# Editing a nanobody against an Actinokineospora protein

The target was a pyridoxamine 5'-phosphate oxidase N-terminal domain-containing protein from Actinokineospora.

Target sequence: MPPWTPVSTDQHPTDLLRLGFAEPPPATPPEERPREAPAPRQPVLDRLTTPMVELITRMDRVFLATAAADGECDFALCAGPPGFVHVLDDRRLACALVDPVPGLANLAANPRISVVLVDGRRGLHVNGHAGVVDDAWLRAAHPCLPPRFAGSRWVVVLVDEAYLHSGAFTG

Starting nanobody, numbered sequentially along the chain: QLQLVESGGGLVQAGGSLRLSCTASGSTEIMGWFRQGPGKEREFVASIDRSGSNTYYVDSVKGRFTISRDNAKNTLYLQMNSLKSEDTAVYYCAALDYNPRRVEQHWGKGTRVTVSS

A model of the two together, with the target as the first chain:
């Protein structure tokens, strides 16, 4: 059992689920899902906004999800000093490969990628297409790349969808 | 889809010159040359943008090699002067296909340059 109890007004004596069995949820009755609030939802955009760019430039880690041609998923942590994820413009970002990252070979056959950045209680989700590009190429196209990552390879992500997540209170 | 065909490789004595050419089947924003010496990883040599004005070189070839392009002919060139034995490698023409749906590096088959002493 996790050390936390979900915050819910529907307290349930389901602590017996400590037996390790997860029952598939039934067809969801309205009371098992939070009632839909009238509050604004985070929009799904096709570009990066200024707040998203500011979050990206502070990050020292990102999570990458890729899939093989047959759908086998891979999930990896990509880490580096702040600035290792560089925003090229409002539709493109690049992550310097400071250390080896598993699953990038998937991009040759399946360029779909999902990227998640977490900053405390906030997250940024980016879905798109990606490829691995040598630094010399990317730097020729974008001379303002940080010089500290010269000689790196880059995962270049073309943004299809981007949205912020303030998820601490959605459970 | 993009095809790159190199020519101009061969055997040359140290101190000599050689000019490589690469014909592309289409236009690209960035083109360049890479090389792979025996037992080594492929390394960057030079790149040039569409304008022909922004060129970049690895330090070991600066002052000796000149990259240029002729956009009317979709042809990339590498003029190699003052060749050294260390320049012996297979030289690859390369291009970056960089559009909203794809980021892809394209490679030619390579042309061998051998510099003898």
């Amino acid at each position: 059992m996790p050390p936390w109890t979900p915050v819910s007004t529907d307290q349930h004596p389901t602590d017996l689920l400590r037996l390790g069995f997860a029952e598939p949820p039934p067809a969801t009755p309205p009371e098992e899902r939070p009632r839909e609030a009238p509050a604004p939802r985070q929009p799904v955009l096709d570009r990066l906004t200024t707040p998203m760019v500011e979050l990206i430039t502070r990050m020292d880690r990102v999570f990458l999800a890729t899939a093989a041609a047959d759908g086998e998923c891979d999930f990896a942590l990509c880490a580096g000093p702040p600035g290792f994820v560089h925003v090229l413009d409002d539709r493109r970002l690049a992550c310097a490969l400071v250390d080896p990252v598993p699953g990038l070979a998937n991009l040759a056959a399946n360029p779909r990628i999902s990227v998640v950045l977490v900053d405390g209680r906030r997250g940024l989700h980016v879905n798109g297409h990606a490829g691995v590009v040598d630094d010399a190429w990317l730097r020729a196209a974008h001379p303002c790349l940080p010089p500290r990552f010269a000689g790196s390879r880059w995962v270049v992500v073309l943004v299809d969808e981007a949205y912020l997540h303030s998820g601490a209170f959605t459970g | 889809q993009l095809q790159l065909v190199e020519s101009g490789g061969g055997l040359v004595q140290a101190g000599g010159s050689l000019r490589l050419s690469c014909t592309a089947s289409g236009s690209t924003e960035i083109m360049g040359w890479f090389r792979q010496g025996p037992g080594k990883e492929r390394e960057f040599v030079a790149s040039i943008d569409r304008s022909g004005s922004n060129t970049y070189y690895v330090d070991s070839v600066k002052g000796r090699f000149t990259i240029s392009r002729d956009n009317a002919k979709n042809t990339l060139y590498l003029q190699m002067n003052s060749l050294k034995s260390e320049d012996t490698a297979v030289y690859y023409c390369a291009a970056l296909d960089y559009n909203p749906r794809r980021v892809e590096q394209h490679w030619g088959k390579g042309t061998r340059v051998t510099v003898s002493s």

All structures and binding effects described here were predicted by computation, not measured in a laboratory.

## Round 1: Y98F

Benchmarked against the starting design, the Y98F variant ranked lower for predicted binding. Binder Y98 had rested against target R92, A141 and H142 and formed a hydrogen bond with H142, a loop residue. Phenylalanine lacks the hydroxyl needed for that bond, and its ring met target V156 instead, suggesting that the hydroxyl held the ring in place. The starting design remained the parent, the best design so far and the basis for further edits.

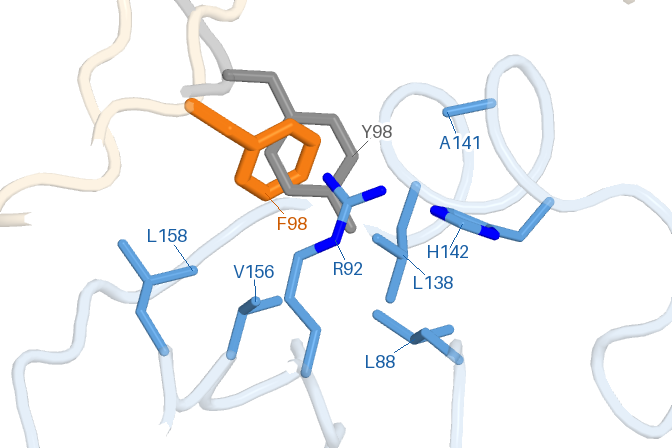
Y98F is shown near target R92, A141, H142 and V156, with the old side chain gray, the new one orange and target residues blue. These views use one predicted model apiece and draw its polar contacts as dashes; the description keeps to bonds found in a majority of the models.

## Round 2: S47T/D49N/Y56V

Under S47T/D49N/Y56V, predicted affinity for the target went up. Binder S47 had only grazed the target helix spanning A136 to A141, whereas T47, with an extra methyl group, lay against A136 and W137 and hydrogen-bonded to the A136 backbone. Binder V56 reached target R139 as well as A140, which Y56 had touched. Binder N49 merely brushed A140, where D49 had made no steady contact.

Nearby, binder N54 gained contacts with target A140 and P143 and a hydrogen bond to the A140 backbone, although binder Q105 lost several interactions. A closer fit along the helix probably outweighed that loss, but this round could not apportion credit among the edits. The variant became the parent.

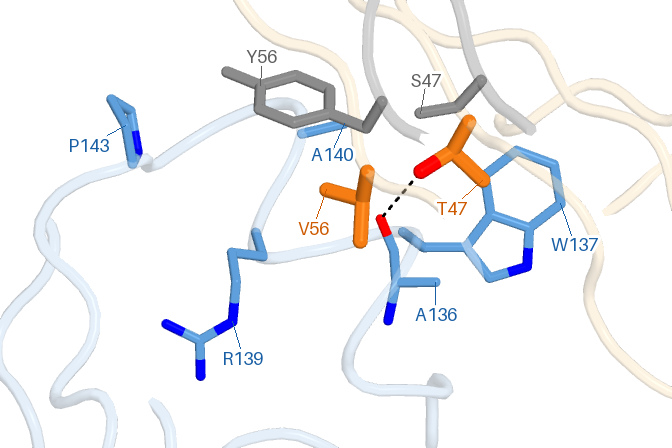
Y56V and S47T are shown with target A136, W137, R139, A140 and P143.

## Round 3: S53T/V56Y/Y98F

Once the binder acquired S53T/V56Y/Y98F, the complex was predicted to be far less stable. Binder position 53 made no steady contact in either form. Y56 gave up target R139, and F98 kept R92 but lost L138, A141 and H142, including the hydrogen bond. Binder N54 also lost its bond to the target backbone. Disruption at both 56 and 98 was a plausible cause, and none of the edits was kept.

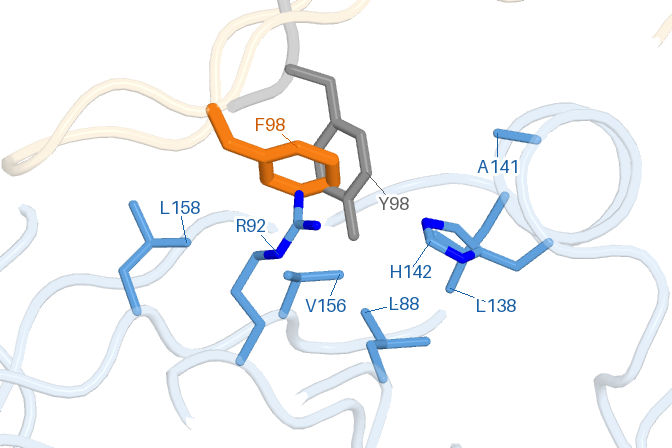
Y98F is shown among target R92, L138, A141 and H142.

## Round 4: Q105S

Carrying Q105S, the binder was greatly impaired in predicted binding relative to the parent. Binder Q105 had hydrogen-bonded to target W137, and serine may have been too short to fill the same space. The variant could not be placed reliably on the target, so the cause remained uncertain. Glutamine was retained.

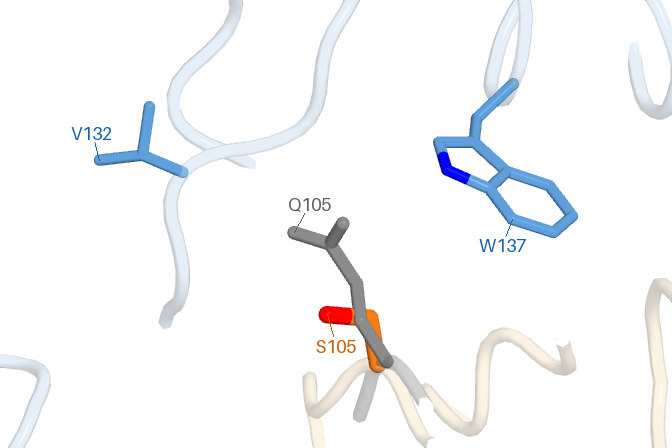
Q105S is shown with target V132 and W137.

## Round 5: V56Y

In the V56Y variant, the modelled interaction with the target was weakened. Binder V56 had sat against target R139 and A140, while tyrosine contacted A136 instead. This reversal isolated one edit from round 2 and suggested that compact valine suited the helix surface better than a large aromatic ring. The parent was unchanged.

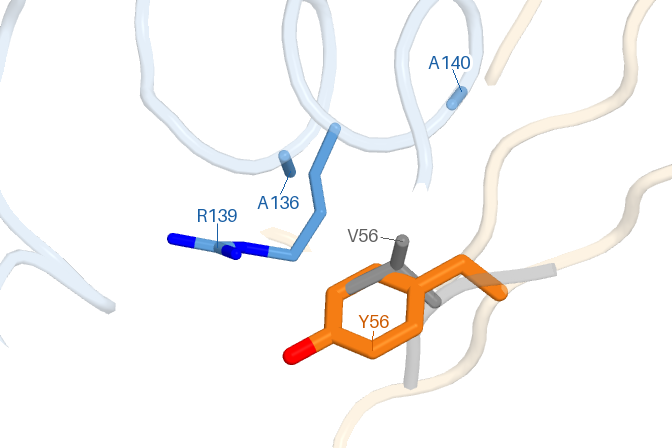
V56Y is shown beside target A136, R139 and A140.

## Round 6: I48W/A95W/L96I

Relative to the parent, I48W/A95W/L96I made the nanobody a far poorer predicted binder. Binder I48 and A95 had only skimmed target A140 and W137, respectively, while L96 leaned directly on W137. No dependable binding arrangement emerged for the variant. Two bulky tryptophans might have strained the nanobody's fold, but the effects of the three edits could not be separated, and all were discarded.

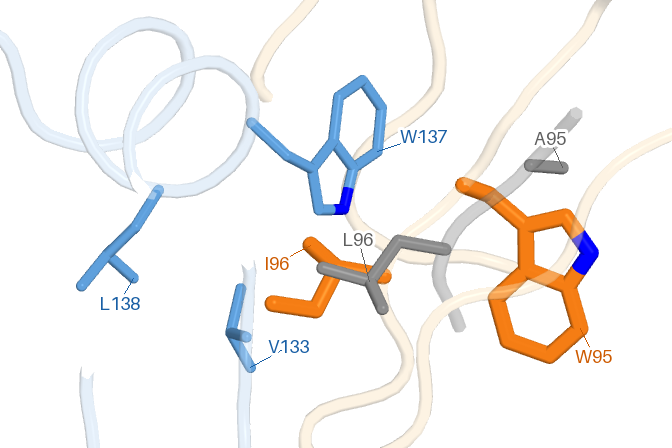
L96I and A95W are shown with target V133, W137 and L138.

## Round 7: A94V

Compared with the parent, the A94V variant ranked far lower for predicted binding. The methyl group of binder A94 had touched target W137, and with valine the binder's placement became uncertain. The two added carbons probably took up room needed by the tryptophan ring. Alanine stayed.

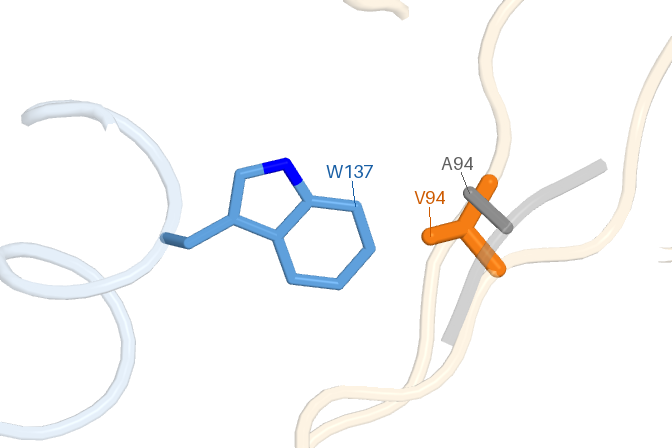
A94V is shown next to target W137.

## Round 8: I30E

Under I30E, predicted affinity fell sharply. Binder I30 had covered target W137, A140 and A141, whereas glutamate made only glancing contact with W137. The binder shifted on the target, and its N54, V56 and Y98 lost target P143, R139 and L138, respectively. A carboxylate is costly to bury against nonpolar side chains, which likely explained the displacement. The edit was dropped.

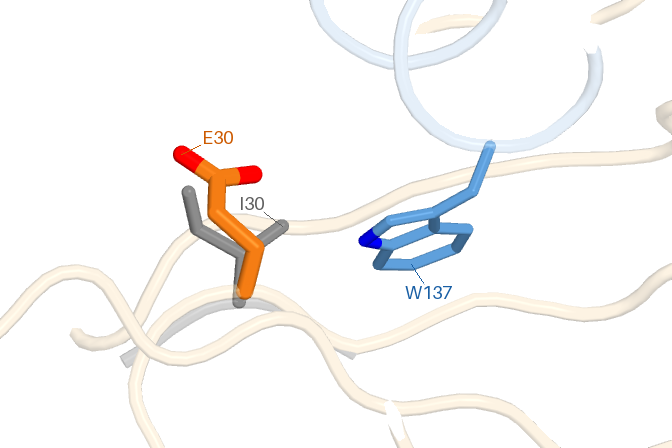
I30E is shown near target W137, with the old binder laid onto the new pose.

## Round 9: V103I

With V103I in the binder, the complex was predicted to be more stable. Both side chains contacted V156 and L158 on a target strand, and binder Q105 lost its hydrogen bond to target W137, so the contacts alone did not explain the gain. Isoleucine's extra carbon may have covered this hydrophobic patch more fully. The variant became the parent.

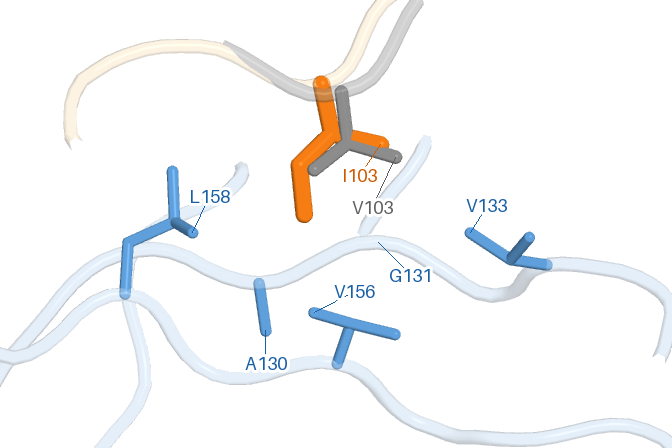
V103I is shown with target A130, G131, V133, V156 and L158.

## Round 10: L96I

Carrying L96I, the binder was severely impaired in computed binding. Isoleucine touched target W137 as leucine had, but binder V56 lost target A136 and binder P100 lost target R92. The two side chains are isomers, so shape was the likely cause: branching closer to the backbone may have changed how the binder sat around W137. Leucine was kept.

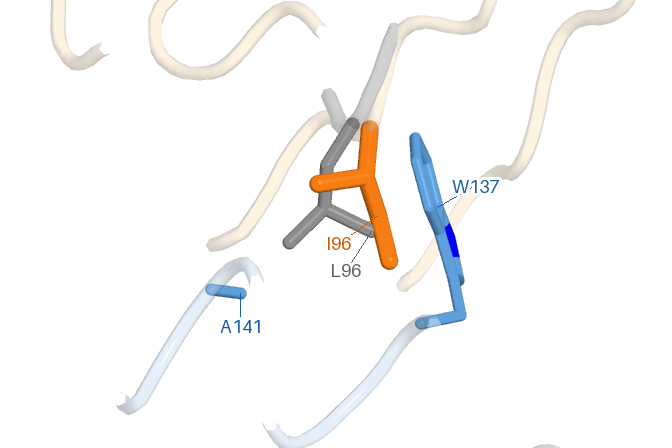
L96I is shown with target W137 and A141, with the old binder superimposed on the new pose.

## Round 11: Y98F

In the Y98F variant of the current parent, the predicted interaction was greatly weakened. The ring left target R92, L138, A141 and H142 for V156, and the hydrogen bond to H142 disappeared. Binder I30, V56 and P100 also lost contacts. As in round 1, the hydroxyl appeared to anchor this part of the binder, and tyrosine was retained.

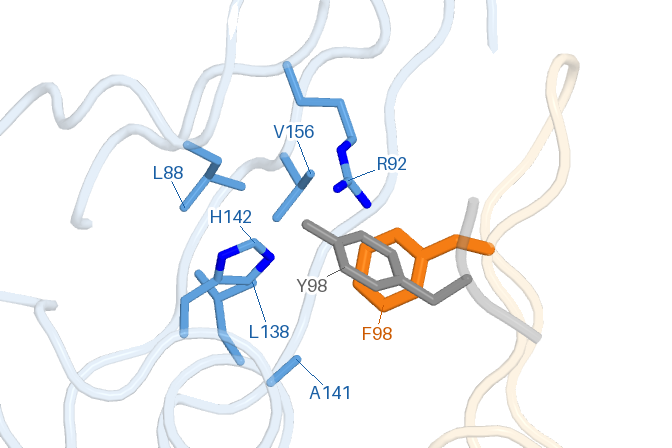
Y98F is shown among target R92, L138, A141, H142 and V156.

## Round 12: I30V

Relative to the parent, I30V made the nanobody a roughly equivalent predicted binder. Valine kept target W137 and A141 but no longer reached A140, and binder Y98 lost target L138. Set beside I30E, this suggested that nonpolar character mattered more at position 30 than exact length. With no clear gain, the parent kept I30.

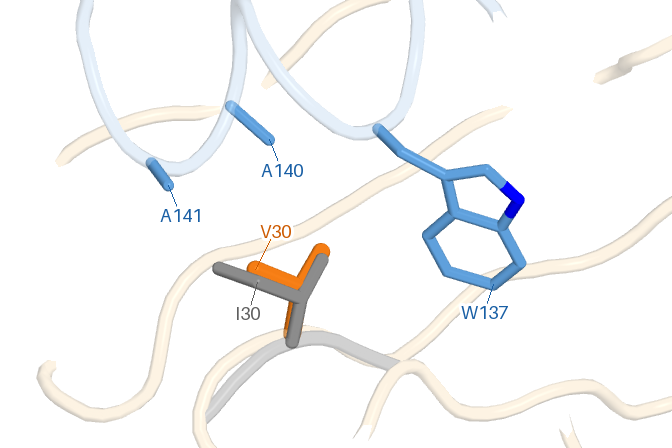
I30V is shown beside target W137, A140 and A141.

## Round 13: V56Y

Benchmarked against the current parent, the V56Y variant ranked much lower for predicted binding. Binder V56 had by now spanned target A136, R139 and A140, whereas tyrosine scarcely reached R139. Binder I30 and N54 both lost contact with A140, as though the large ring held the helix away. Valine stayed.

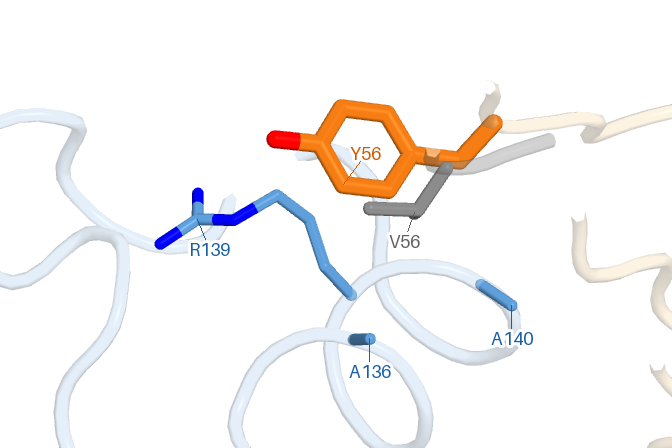
V56Y is shown with target A136, R139 and A140.

## Round 14: I103L

Under I103L, predicted affinity went up. Binder I103 had contacted target V156 and L158. Leucine kept V156 and exchanged L158 for G131 and V133 on another strand. Its branch lies farther from the backbone, which may have let it settle more snugly across the two strands. The variant became the parent.

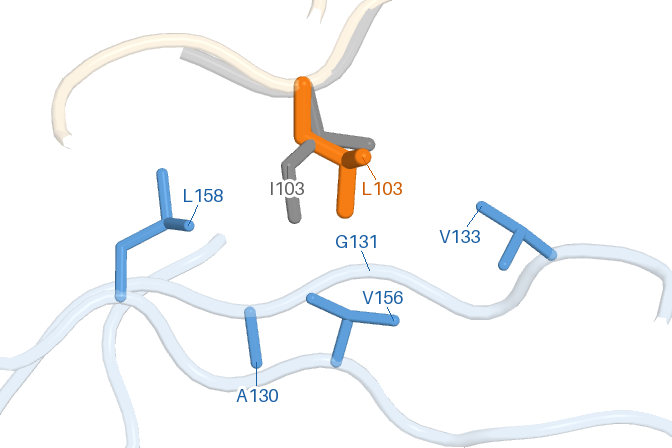
I103L is shown with target G131, V133, V156 and L158.

## Round 15: L96H

Once the binder acquired L96H, the modelled complex was far less stable. Histidine preserved the contact with target W137, while binder Y98 lost target R92 and binder P100 gained target L158. A flat, polar ring probably matched this site less well than leucine did. As with L96I, simply touching W137 was not enough, and the edit was discarded.

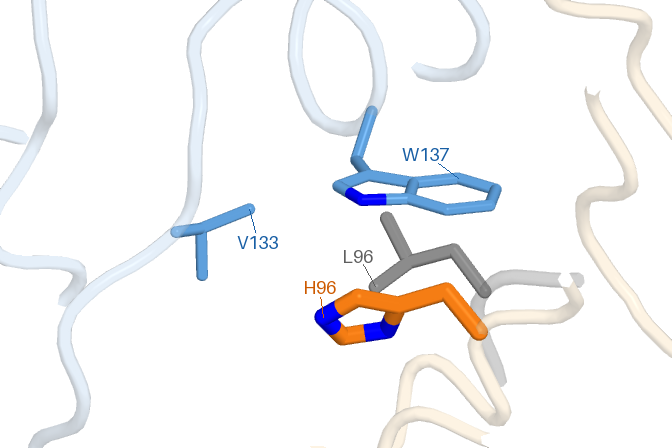
L96H is shown near target V133 and W137.

## Round 16: N99L

Carrying N99L, the binder was strongly impaired in predicted binding. Binder N99 had only brushed target R92 and L158, and leucine just grazed L158. Its neighbours changed more: Y98 lost target A141 and H142, and P100 lost target R92. Binder R101 moved against target H129 and close to the like-charged target R112, as it also had in rounds 3 and 11. Asparagine may therefore have served mainly to shape the binder's loop, and it was kept.

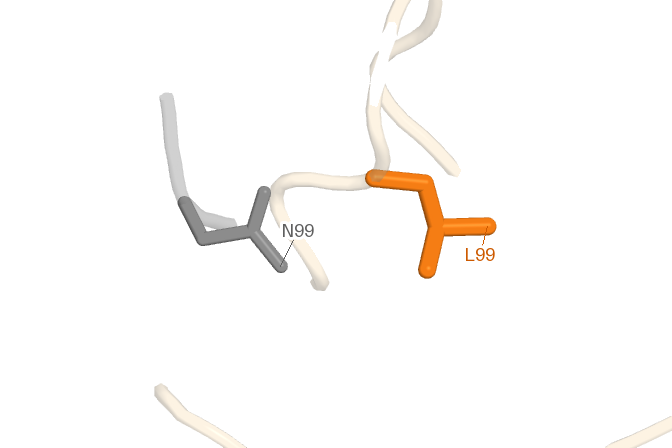
N99L is shown with the old binder laid onto the new pose and no target residue close enough to draw.

## Round 17: G32E

In the G32E variant, the predicted interaction was greatly weakened. Binder G32 had lain just within reach of target W137, and the variant gave no trustworthy model of the complex. Glycine has no side chain and probably left room for the tryptophan, room that a charged glutamate would have filled. The parent was unchanged.

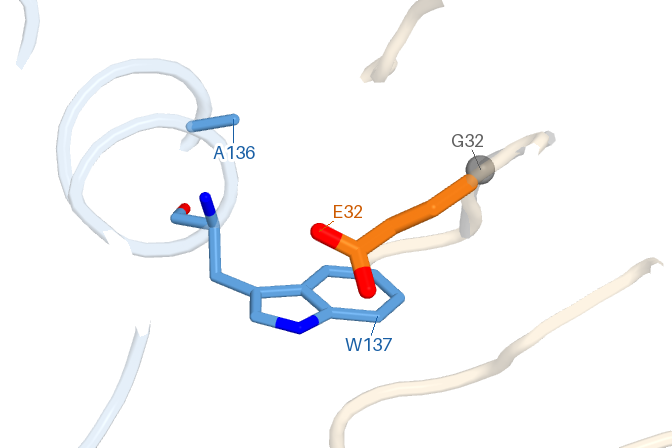
G32E is shown near target A136 and W137, with the variant laid onto the earlier design's pose.

## The final design

The best design carried S47T/D49N/Y56V/V103L. It was predicted to bind far better than the starting nanobody, and its interface was modelled with confidence.

Final sequence: QLQLVESGGGLVQAGGSLRLSCTASGSTEIMGWFRQGPGKEREFVATINRSGSNTVYVDSVKGRFTISRDNAKNTLYLQMNSLKSEDTAVYYCAALDYNPRRLEQHWGKGTRVTVSS

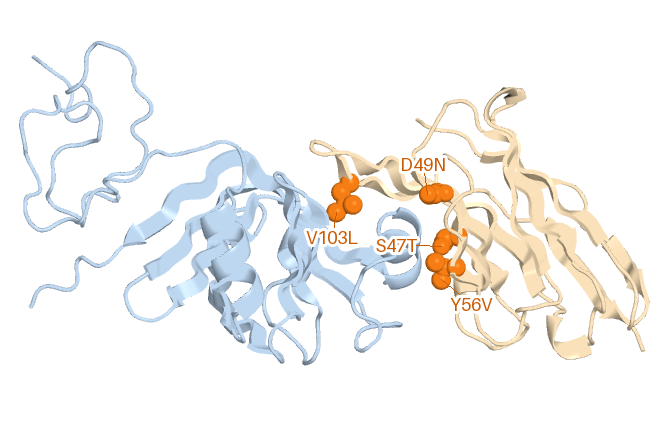
The whole final complex is shown with the target pale blue, the binder pale orange and side chains that differ from the start as orange spheres.

## What this target wants from a binder

The predictions favored a close, mostly nonpolar enclosure for target W137, formed by binder I30, F34, T47, A94 and L96. Isoleucine or valine served at 30, leucine was preferred at 96, and small residues were preferred at 32 and 94. Glutamine was favored over serine at 105 and hydrogen-bonded to W137 in the final model, although round 9 had improved without that bond.

Along the same target helix, the models favored compact valine at binder 56, accompanied by hydrogen bonds from T47 and N54 to the target backbone. Tyrosine at 98 supplied the bond to target H142, with N99 apparently supporting its loop. On the target strands around V133 and V156, leucine was the best of three aliphatic residues at binder 103.

The predictions argued against glutamate or added bulk beside target W137, tyrosine at binder 56 and removal of the hydroxyl at 98. They also counselled care with edits that looked harmless, since an isomer swap at 96 and a replacement of the scarcely contacting N99 each carried a large predicted cost.